# Side-chain swaps in a minibinder against an Rrf2 family regulator

The target was an Rrf2 family transcriptional regulator from the Rhizobium/Agrobacterium group.

Target sequence: MHLKRQTEIAFGILAVCARQGNEIVSVQKVSQEIGSTKDHTYQVVALLARNGLLLSERGPGGGLKLAREPEAVKLTEVLRLIQPELLGEGADNLPSPQSDAEALLGRIVSTTSSFFARLLDRFTVADLIAPDSNLRVSCLDCGLMASRHQATISMADDDQPQPLVARQSGYRS

Starting binder sequence: SSELEEILAITLAVALLLMLRARRNGRAVTADIHFPDEDDPDGDIYVRVRVDKDGGTTITITQ

Here is the predicted structure of the unmutated complex.
């Protein structure tokens, strides 16, 4: 998975603006916080504003703010605008397979990308700026049923990695 | 199998979210994903996705 710089800048702008709530943020502050030039920041601002994701005002006292609540802006909406290939929605444009093995790989990639896009629809700009929290993901909403029905996700800043495996338990036959 | 594809898709979605969050925090970010096996506790799958402050991503899978 490879994020384009423009994608990183777009989410950076949206996250900085989301943290400010209803307050206007200068383009200079945004560009400094995301580590981008003002020129690149302005280019992405124009794209986001044309698509109703950002409000932009010029002049003294002007700046940027989100056009919609952070909870209302899905990550997939931004990705479809800037880097739609991450959602796998262009999988039909893949070269024709040259073998049965390539055909099988193509189906796996297409199916995984479809599940990926559906799962991303559950995440919003608010999730970029939220404090650490546990997330629950239900695979039942993704289509085909999985034996594991529900996954638990814990996110935290990592000062020290802890062992992933708690304690192996269960019978030994 | 569709189960493997769902696990991969969840892991990739979490990895993307962490990549986006890590640029905001300037610190390493870790997500631990627990896929319980309701029939066999030894069949539980644990996935750790870690994104370093410089964007390096590590995925660890344990059963």
């Amino acid at each position: 998975m490879h994020l384009k710089r423009q994608t990183e800048i777009a989410f950076g702008i949206l996250a900085v603006c989301a943290r400010q709530g209803n307050e206007i943020v200068s383009v200079q502050k945004v560009s400094q916080e995301i580590g981008s030039t003002k020129d690149h920041t302005y280019q992405v601002v124009a794209l986001l504003a044309r698509n109703g994701l950002l409000l932009s005002e010029r002049g003294p006292g002007g700046g940027l703010k989100l056009a919609r609540e952070p909870e209302a802006v899905k990550l997939t909406e931004v990705l479809r605008l800037i880097q739609p290939e991450l959602l796998g929605e262009g999988a039909d444009n893949l070269p024709s397979p040259q073998s049965d093995a390539e055909a099988l790989l193509g189906r796996i990639v297409s199916t995984t990308s479809s599940f990926f896009a559906r799962l991303l629809d559950r995440f919003t700009v608010a999730d970029l700026i939220a404090p650490d929290s546990n997330l629950r993901v239900s695979c039942l909403d993704c289509g085909l049923m999985a034996s594991r029905h529900q996954a638990t996700i814990s996110m935290a800043d990592d000062d020290q990695p802890q062992p992933l495996v708690a304690r192996q338990s269960g019978y030994r036959s | 199998s569709s189960e493997l594809e769902e696990i991969l898709a969840i892991t990739l979605a979490v990895a993307l979210l962490l990549m986006l969050r890590a640029r905001r925090n300037g610190r390493a970010v870790t997500a631990d994903i627990h896929f319980p096996d309701e029939d066999d506790p030894d069949g539980d799958i644990y996935v750790r996705v870690r994104v370093d402050k410089d964007g390096g991503t590590t995925i660890t899978i344990t059963q």

All structures and changes in binding described here were computed, not measured.

## The binder helix and the start of the first strand

The first trial, L20R in the binder helix, was predicted to be severely damaging relative to the starting design. Leucine had rested against target F11 and L128, whereas the arginine variant could not be placed reliably. These nonpolar partners probably offered nothing to compensate for burying a charge.

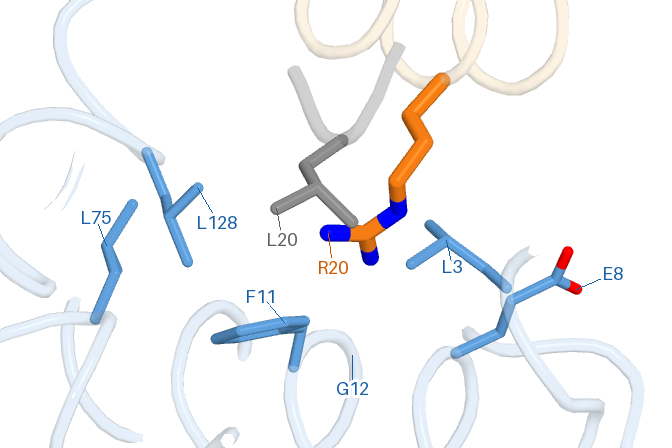
L20R near target F11 and L128, with the old side chain gray, the new one orange and target residues blue. Only one of the repeated predictions is pictured each time, with dashes for its possible hydrogen bonds; the text goes by what most predictions agree on, which may be fewer bonds.

Computed binding also went down with L12I, earlier in the helix. Leucine had touched target M1 and F116, and no dependable model of the complex emerged with isoleucine. Branching next to the backbone may have fitted this helical site less well. The starting design was retained.

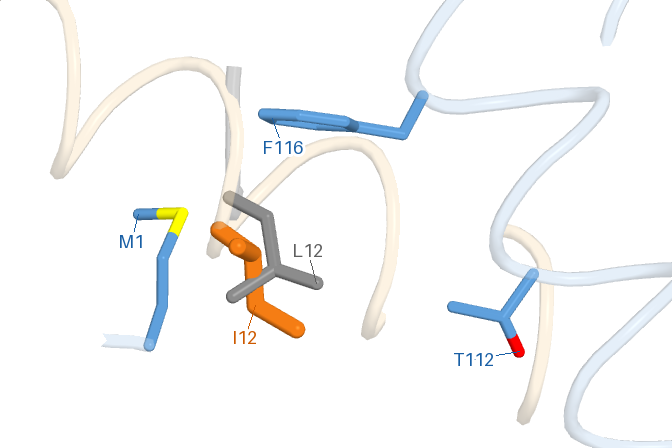
L12I with target M1, T112 and F116.

V29R, in the binder's first strand, was predicted to stabilize the complex and gave the best design so far. Both side chains only grazed target A156 and D157, while elsewhere binder R23 lost its salt bridge to target E8. The contacts did not explain the gain.

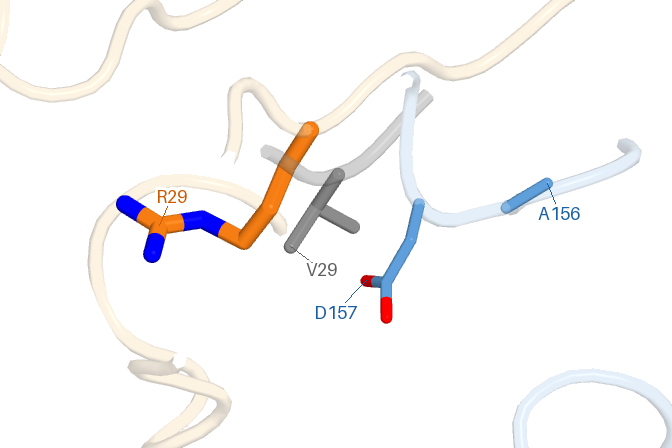
V29R beside target A156 and D157.

The helix swap R21F raised computed binding and was carried forward. Arginine had formed hydrogen bonds to the backbone of target D127 and A130 and a salt bridge with D132. Phenylalanine kept a contact with target L128 and also lay against L75, F123 and D127, suggesting that this largely hydrophobic pocket rewarded a ring more than polar bonds at its rim. The binder shifted as well, bringing its E5 into a salt bridge with target R107 and its L8 onto target I108.

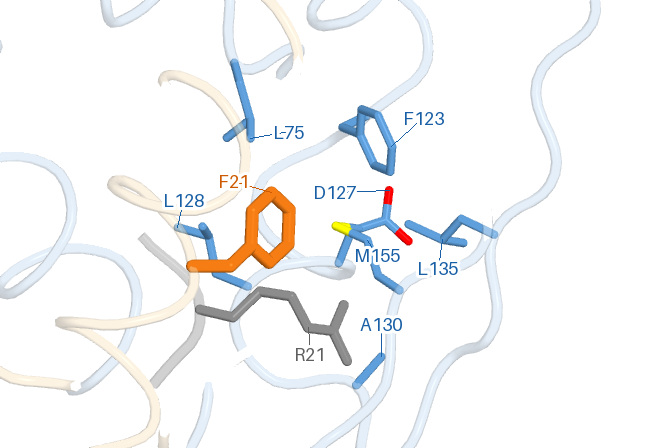
R21F among target L75, F123, D127 and L128.

R29A was predicted to be harmless but was not adopted. In the best design so far, R29 had come to form a salt bridge with target D157, while alanine merely brushed A156. The bridge therefore seemed dispensable, and the earlier gain may have owed more to removing valine than to adding charge.

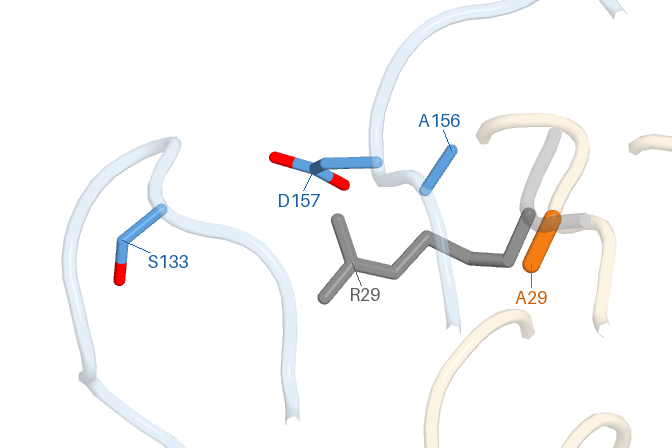
R29A with target S133, A156 and D157.

In the adjoining binder loop, A28H left computed binding about level, and alanine stayed. Histidine remained against target D158 but lost the backbone hydrogen bond to it, bonding to D159 instead. The two changes may have offset each other.

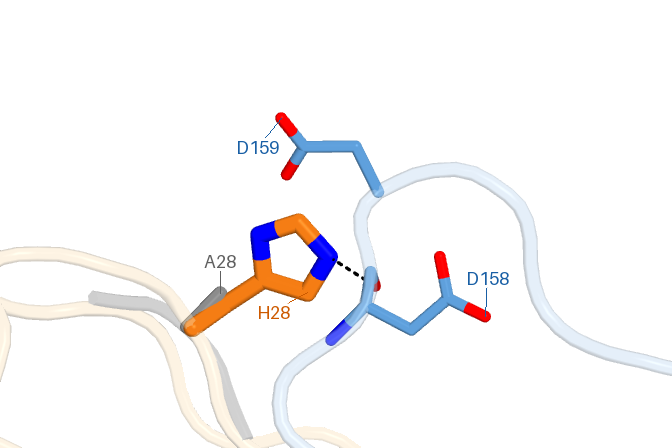
A28H next to target D158 and D159.

## The nonpolar helix face and the strands near target D158

The helix swap I10A was predicted to be tolerated, without a gain that warranted keeping it. Alanine still touched target F115, as isoleucine had, so the extra bulk of isoleucine apparently contributed little.

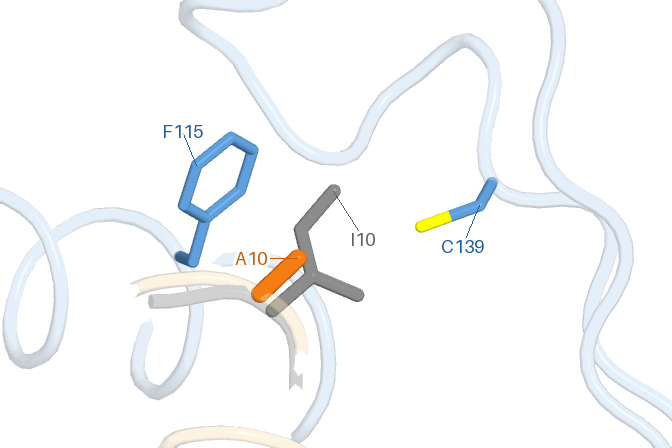
I10A with target F115 and C139.

T30W, in the first strand, made little difference to computed binding and was set aside. The backbone hydrogen bond to target A156 persisted, and tryptophan added a hydrogen bond to D158 and a contact with P161. Such contacts with a possibly mobile target loop may have been worth little.

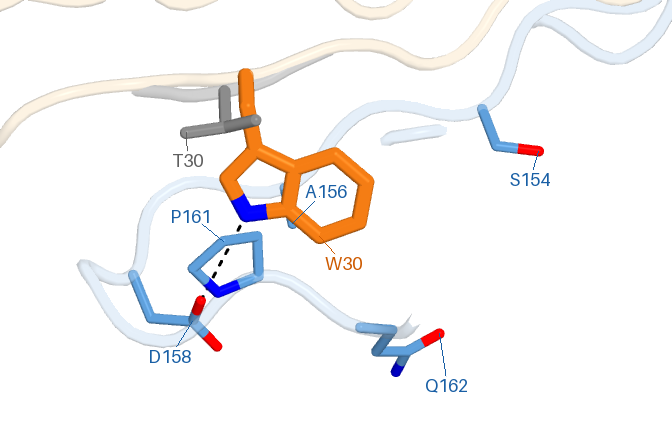
T30W alongside target A156, D158 and P161.

L16F, in the middle of the helix, was predicted to destabilize the complex greatly and was rejected. Leucine had leaned on target F116; phenylalanine also reached M1, H2 and T112, but binder F21 lost touch with target L75. The rigid ring may have been too large for the helix to seat well, despite its wider reach.

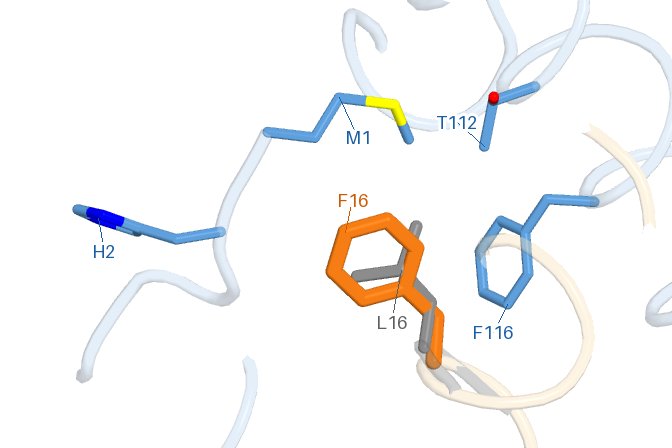
L16F among target M1, H2, T112 and F116.

Computed binding fell with R50P, in the binder's second strand, so arginine was retained. Its salt bridge to target D158 disappeared, and proline made no lasting contact in return. Proline also lacks a backbone amide hydrogen and may have distorted the strand, an effect this trial could not separate from the lost charge.

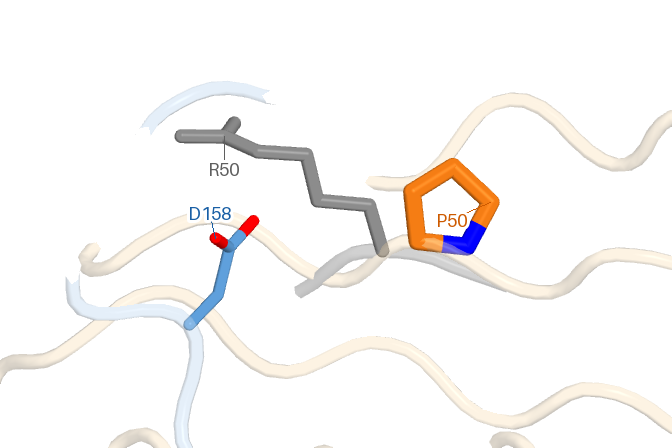
R50P with target D158.

T30S was predicted to be neutral and was not kept. Serine preserved the backbone hydrogen bond to target A156, as threonine and tryptophan had. With such different side chains performing alike, this position appeared to act mainly through its backbone.

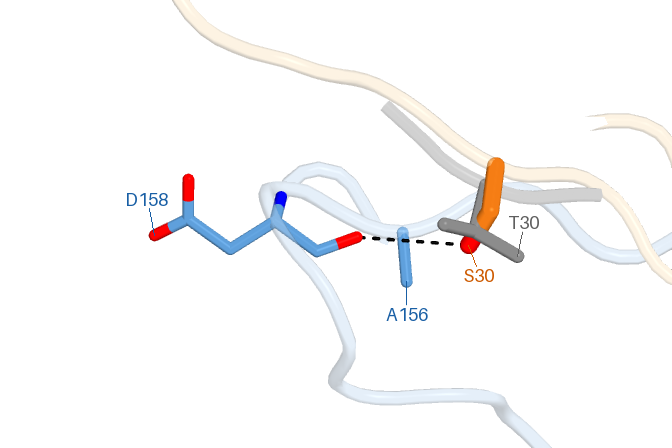
T30S beside target A156 and D158.

I10M was predicted to be advantageous and entered the best design so far. Methionine held the contact with target F115 and extended to L144. Since shortening this side chain had changed little, the benefit plausibly came from a long, flexible chain reaching nonpolar surface beyond the range of alanine or isoleucine.

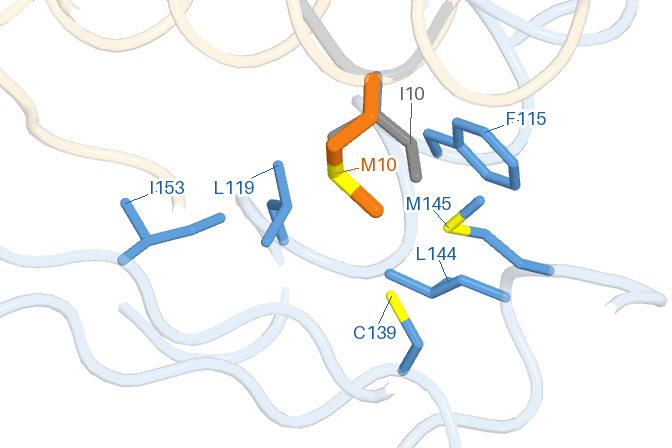
I10M near target F115, L119, C139 and L144.

## The helix-binding surface and the binder's periphery

With F21Q, computed binding dropped sharply, and phenylalanine stayed. Glutamine still touched target L128 and hydrogen-bonded to the D127 backbone, but gave up the ring's contacts with F123 and M155. The binder also moved, breaking the salt bridge between its E5 and target R107. A smaller, polar side chain probably left the pocket poorly filled.

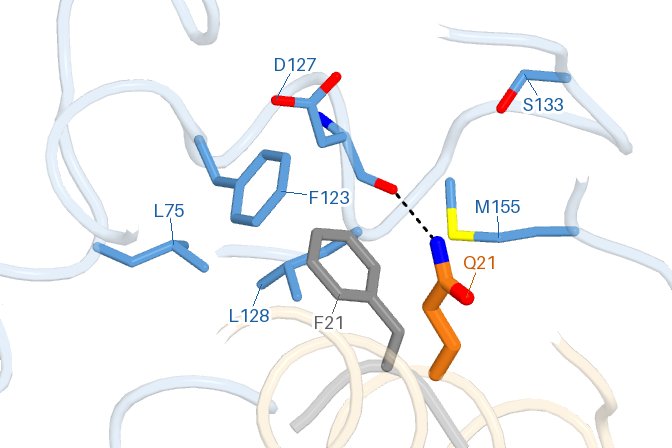
F21Q among target F123, D127, L128 and M155.

A9R, in the early part of the helix, was predicted to be very harmful and was discarded. Alanine had nestled against target T111, T112 and F115, and with arginine the binder's placement became uncertain. The two helices likely approached too closely here to admit a long, charged residue.

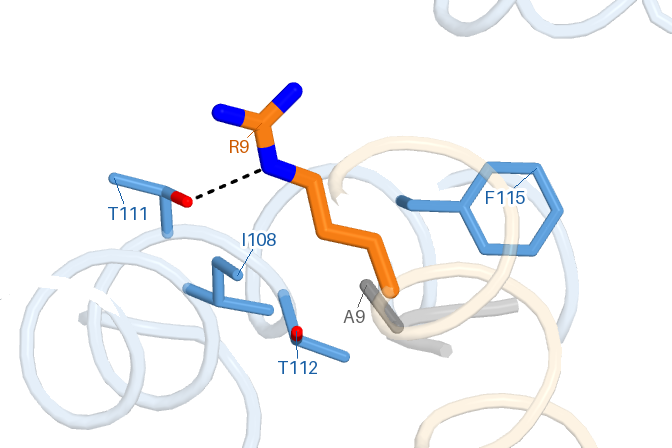
A9R with target I108, T111, T112 and F115.

The second-strand swap Y46F was predicted to be tolerated but was not carried forward. Tyrosine had lain against target L164 and V165, whereas phenylalanine did not consistently engage the target. Those contacts seemed to matter little.

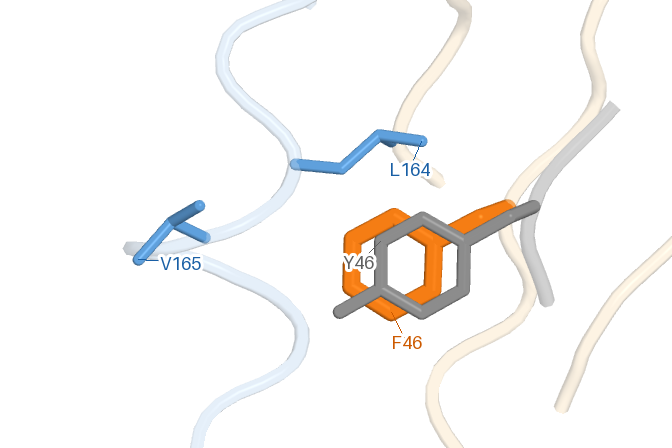
Y46F near target L164 and V165.

At the binder's C terminus, Q63L left computed binding essentially unchanged, and glutamine remained. Neither residue made a persistent contact with the target, so the added hydrophobic surface presumably had no partner.

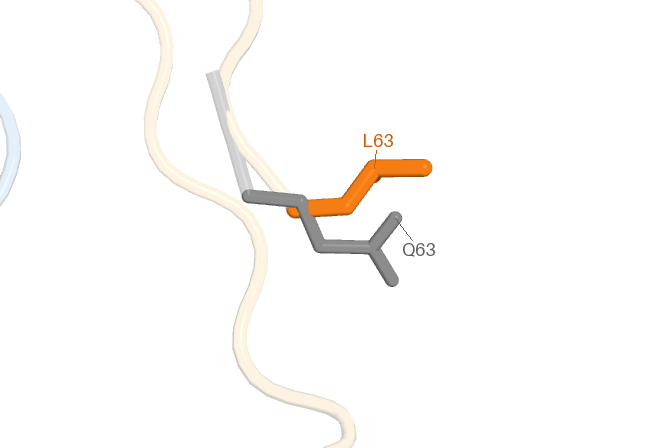
Q63L, with no target residue close enough to be drawn.

F21R, which restored the starting residue, was predicted to destabilize the complex and was not adopted. Arginine regained its bonds to target D127, A130 and D132 and touched L128 and L135, but the contacts with F123 and M155 were lost. The penalty was smaller than with glutamine, perhaps because the longer chain and salt bridge partly made up for the missing ring.

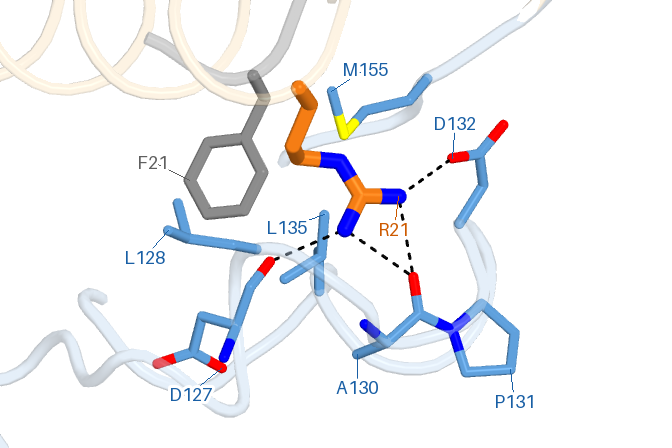
F21R with target D127, L128, A130, D132 and L135.

Computed binding went up with R24V, near the end of the helix, and the swap was kept. Arginine had touched target L128 and bonded to its backbone. Valine sat against both F11 and L128, while neighboring binder N25 gained hydrogen bonds to target R19 and the L128 backbone. A compact, uncharged residue probably suited this nonpolar patch, which lay close to the positive charge of target R19.

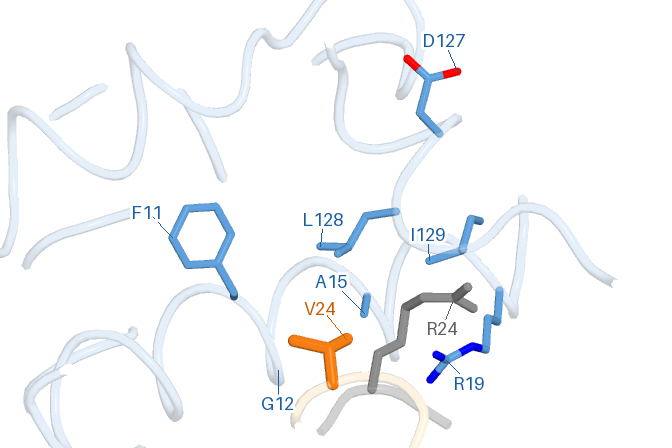
R24V among target F11, A15, R19 and L128.

L16I was predicted to be harmless, though no improvement, and leucine was retained. Isoleucine kept the contact with target F116 and added M1 and L3. Taken with L16F, this suggested that position 16 accepted a change in branching more readily than a bulky ring.

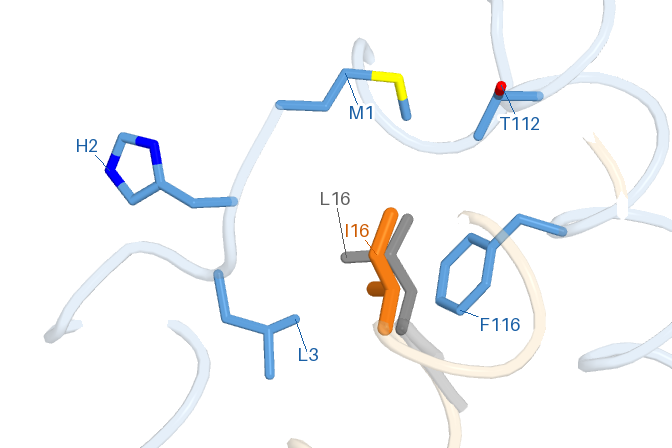
L16I with target M1, L3 and F116.

## The interface as a whole

The best design overall carried I10M/R21F/R24V/V29R. Its computed binding was far above that of the starting design, and its interface was modelled with confidence.

Final binder sequence: SSELEEILAMTLAVALLLMLFARVNGRARTADIHFPDEDDPDGDIYVRVRVDKDGGTTITITQ

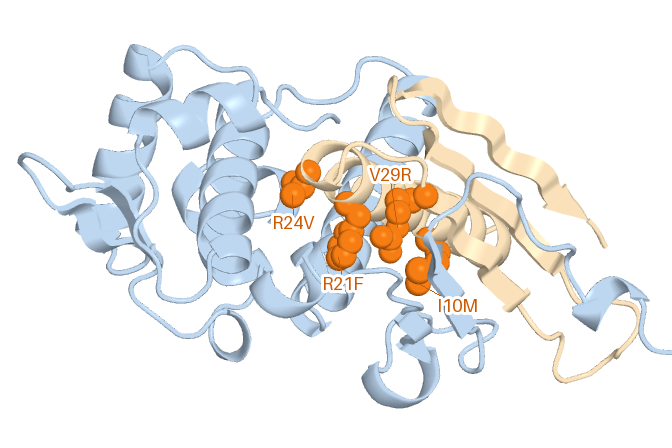
The whole final complex, with the target pale blue, the binder pale orange and side chains that differ from the start as orange spheres.

The predictions favored a binder helix with a hydrophobic face sized to the target. They preferred a small alanine at position 9, methionine at 10 reaching target L144, leucine at 12, and leucine or isoleucine at 16 against target F116. Farther along, binder L20 and V24 covered target F11, and an aromatic ring at 21 occupied the pocket formed by target L75, F123, L128, L135 and M155.

Beside the helix, the binder's first strand paired through its backbone with target T152, S154 and A156, and side-chain choice at binder positions 28 and 30 appeared permissive. Charged binder residues lined the margins, with E3 and D37 meeting target R148, R27 and R29 meeting target D157, and R50 meeting target D158, although the charge at 29 was not needed. The predictions argued against arginine at 9 or 20, arginine or glutamine at 21, isoleucine at 12, phenylalanine at 16 and proline at 50, and they favored replacing arginine at 24 and valine at 29.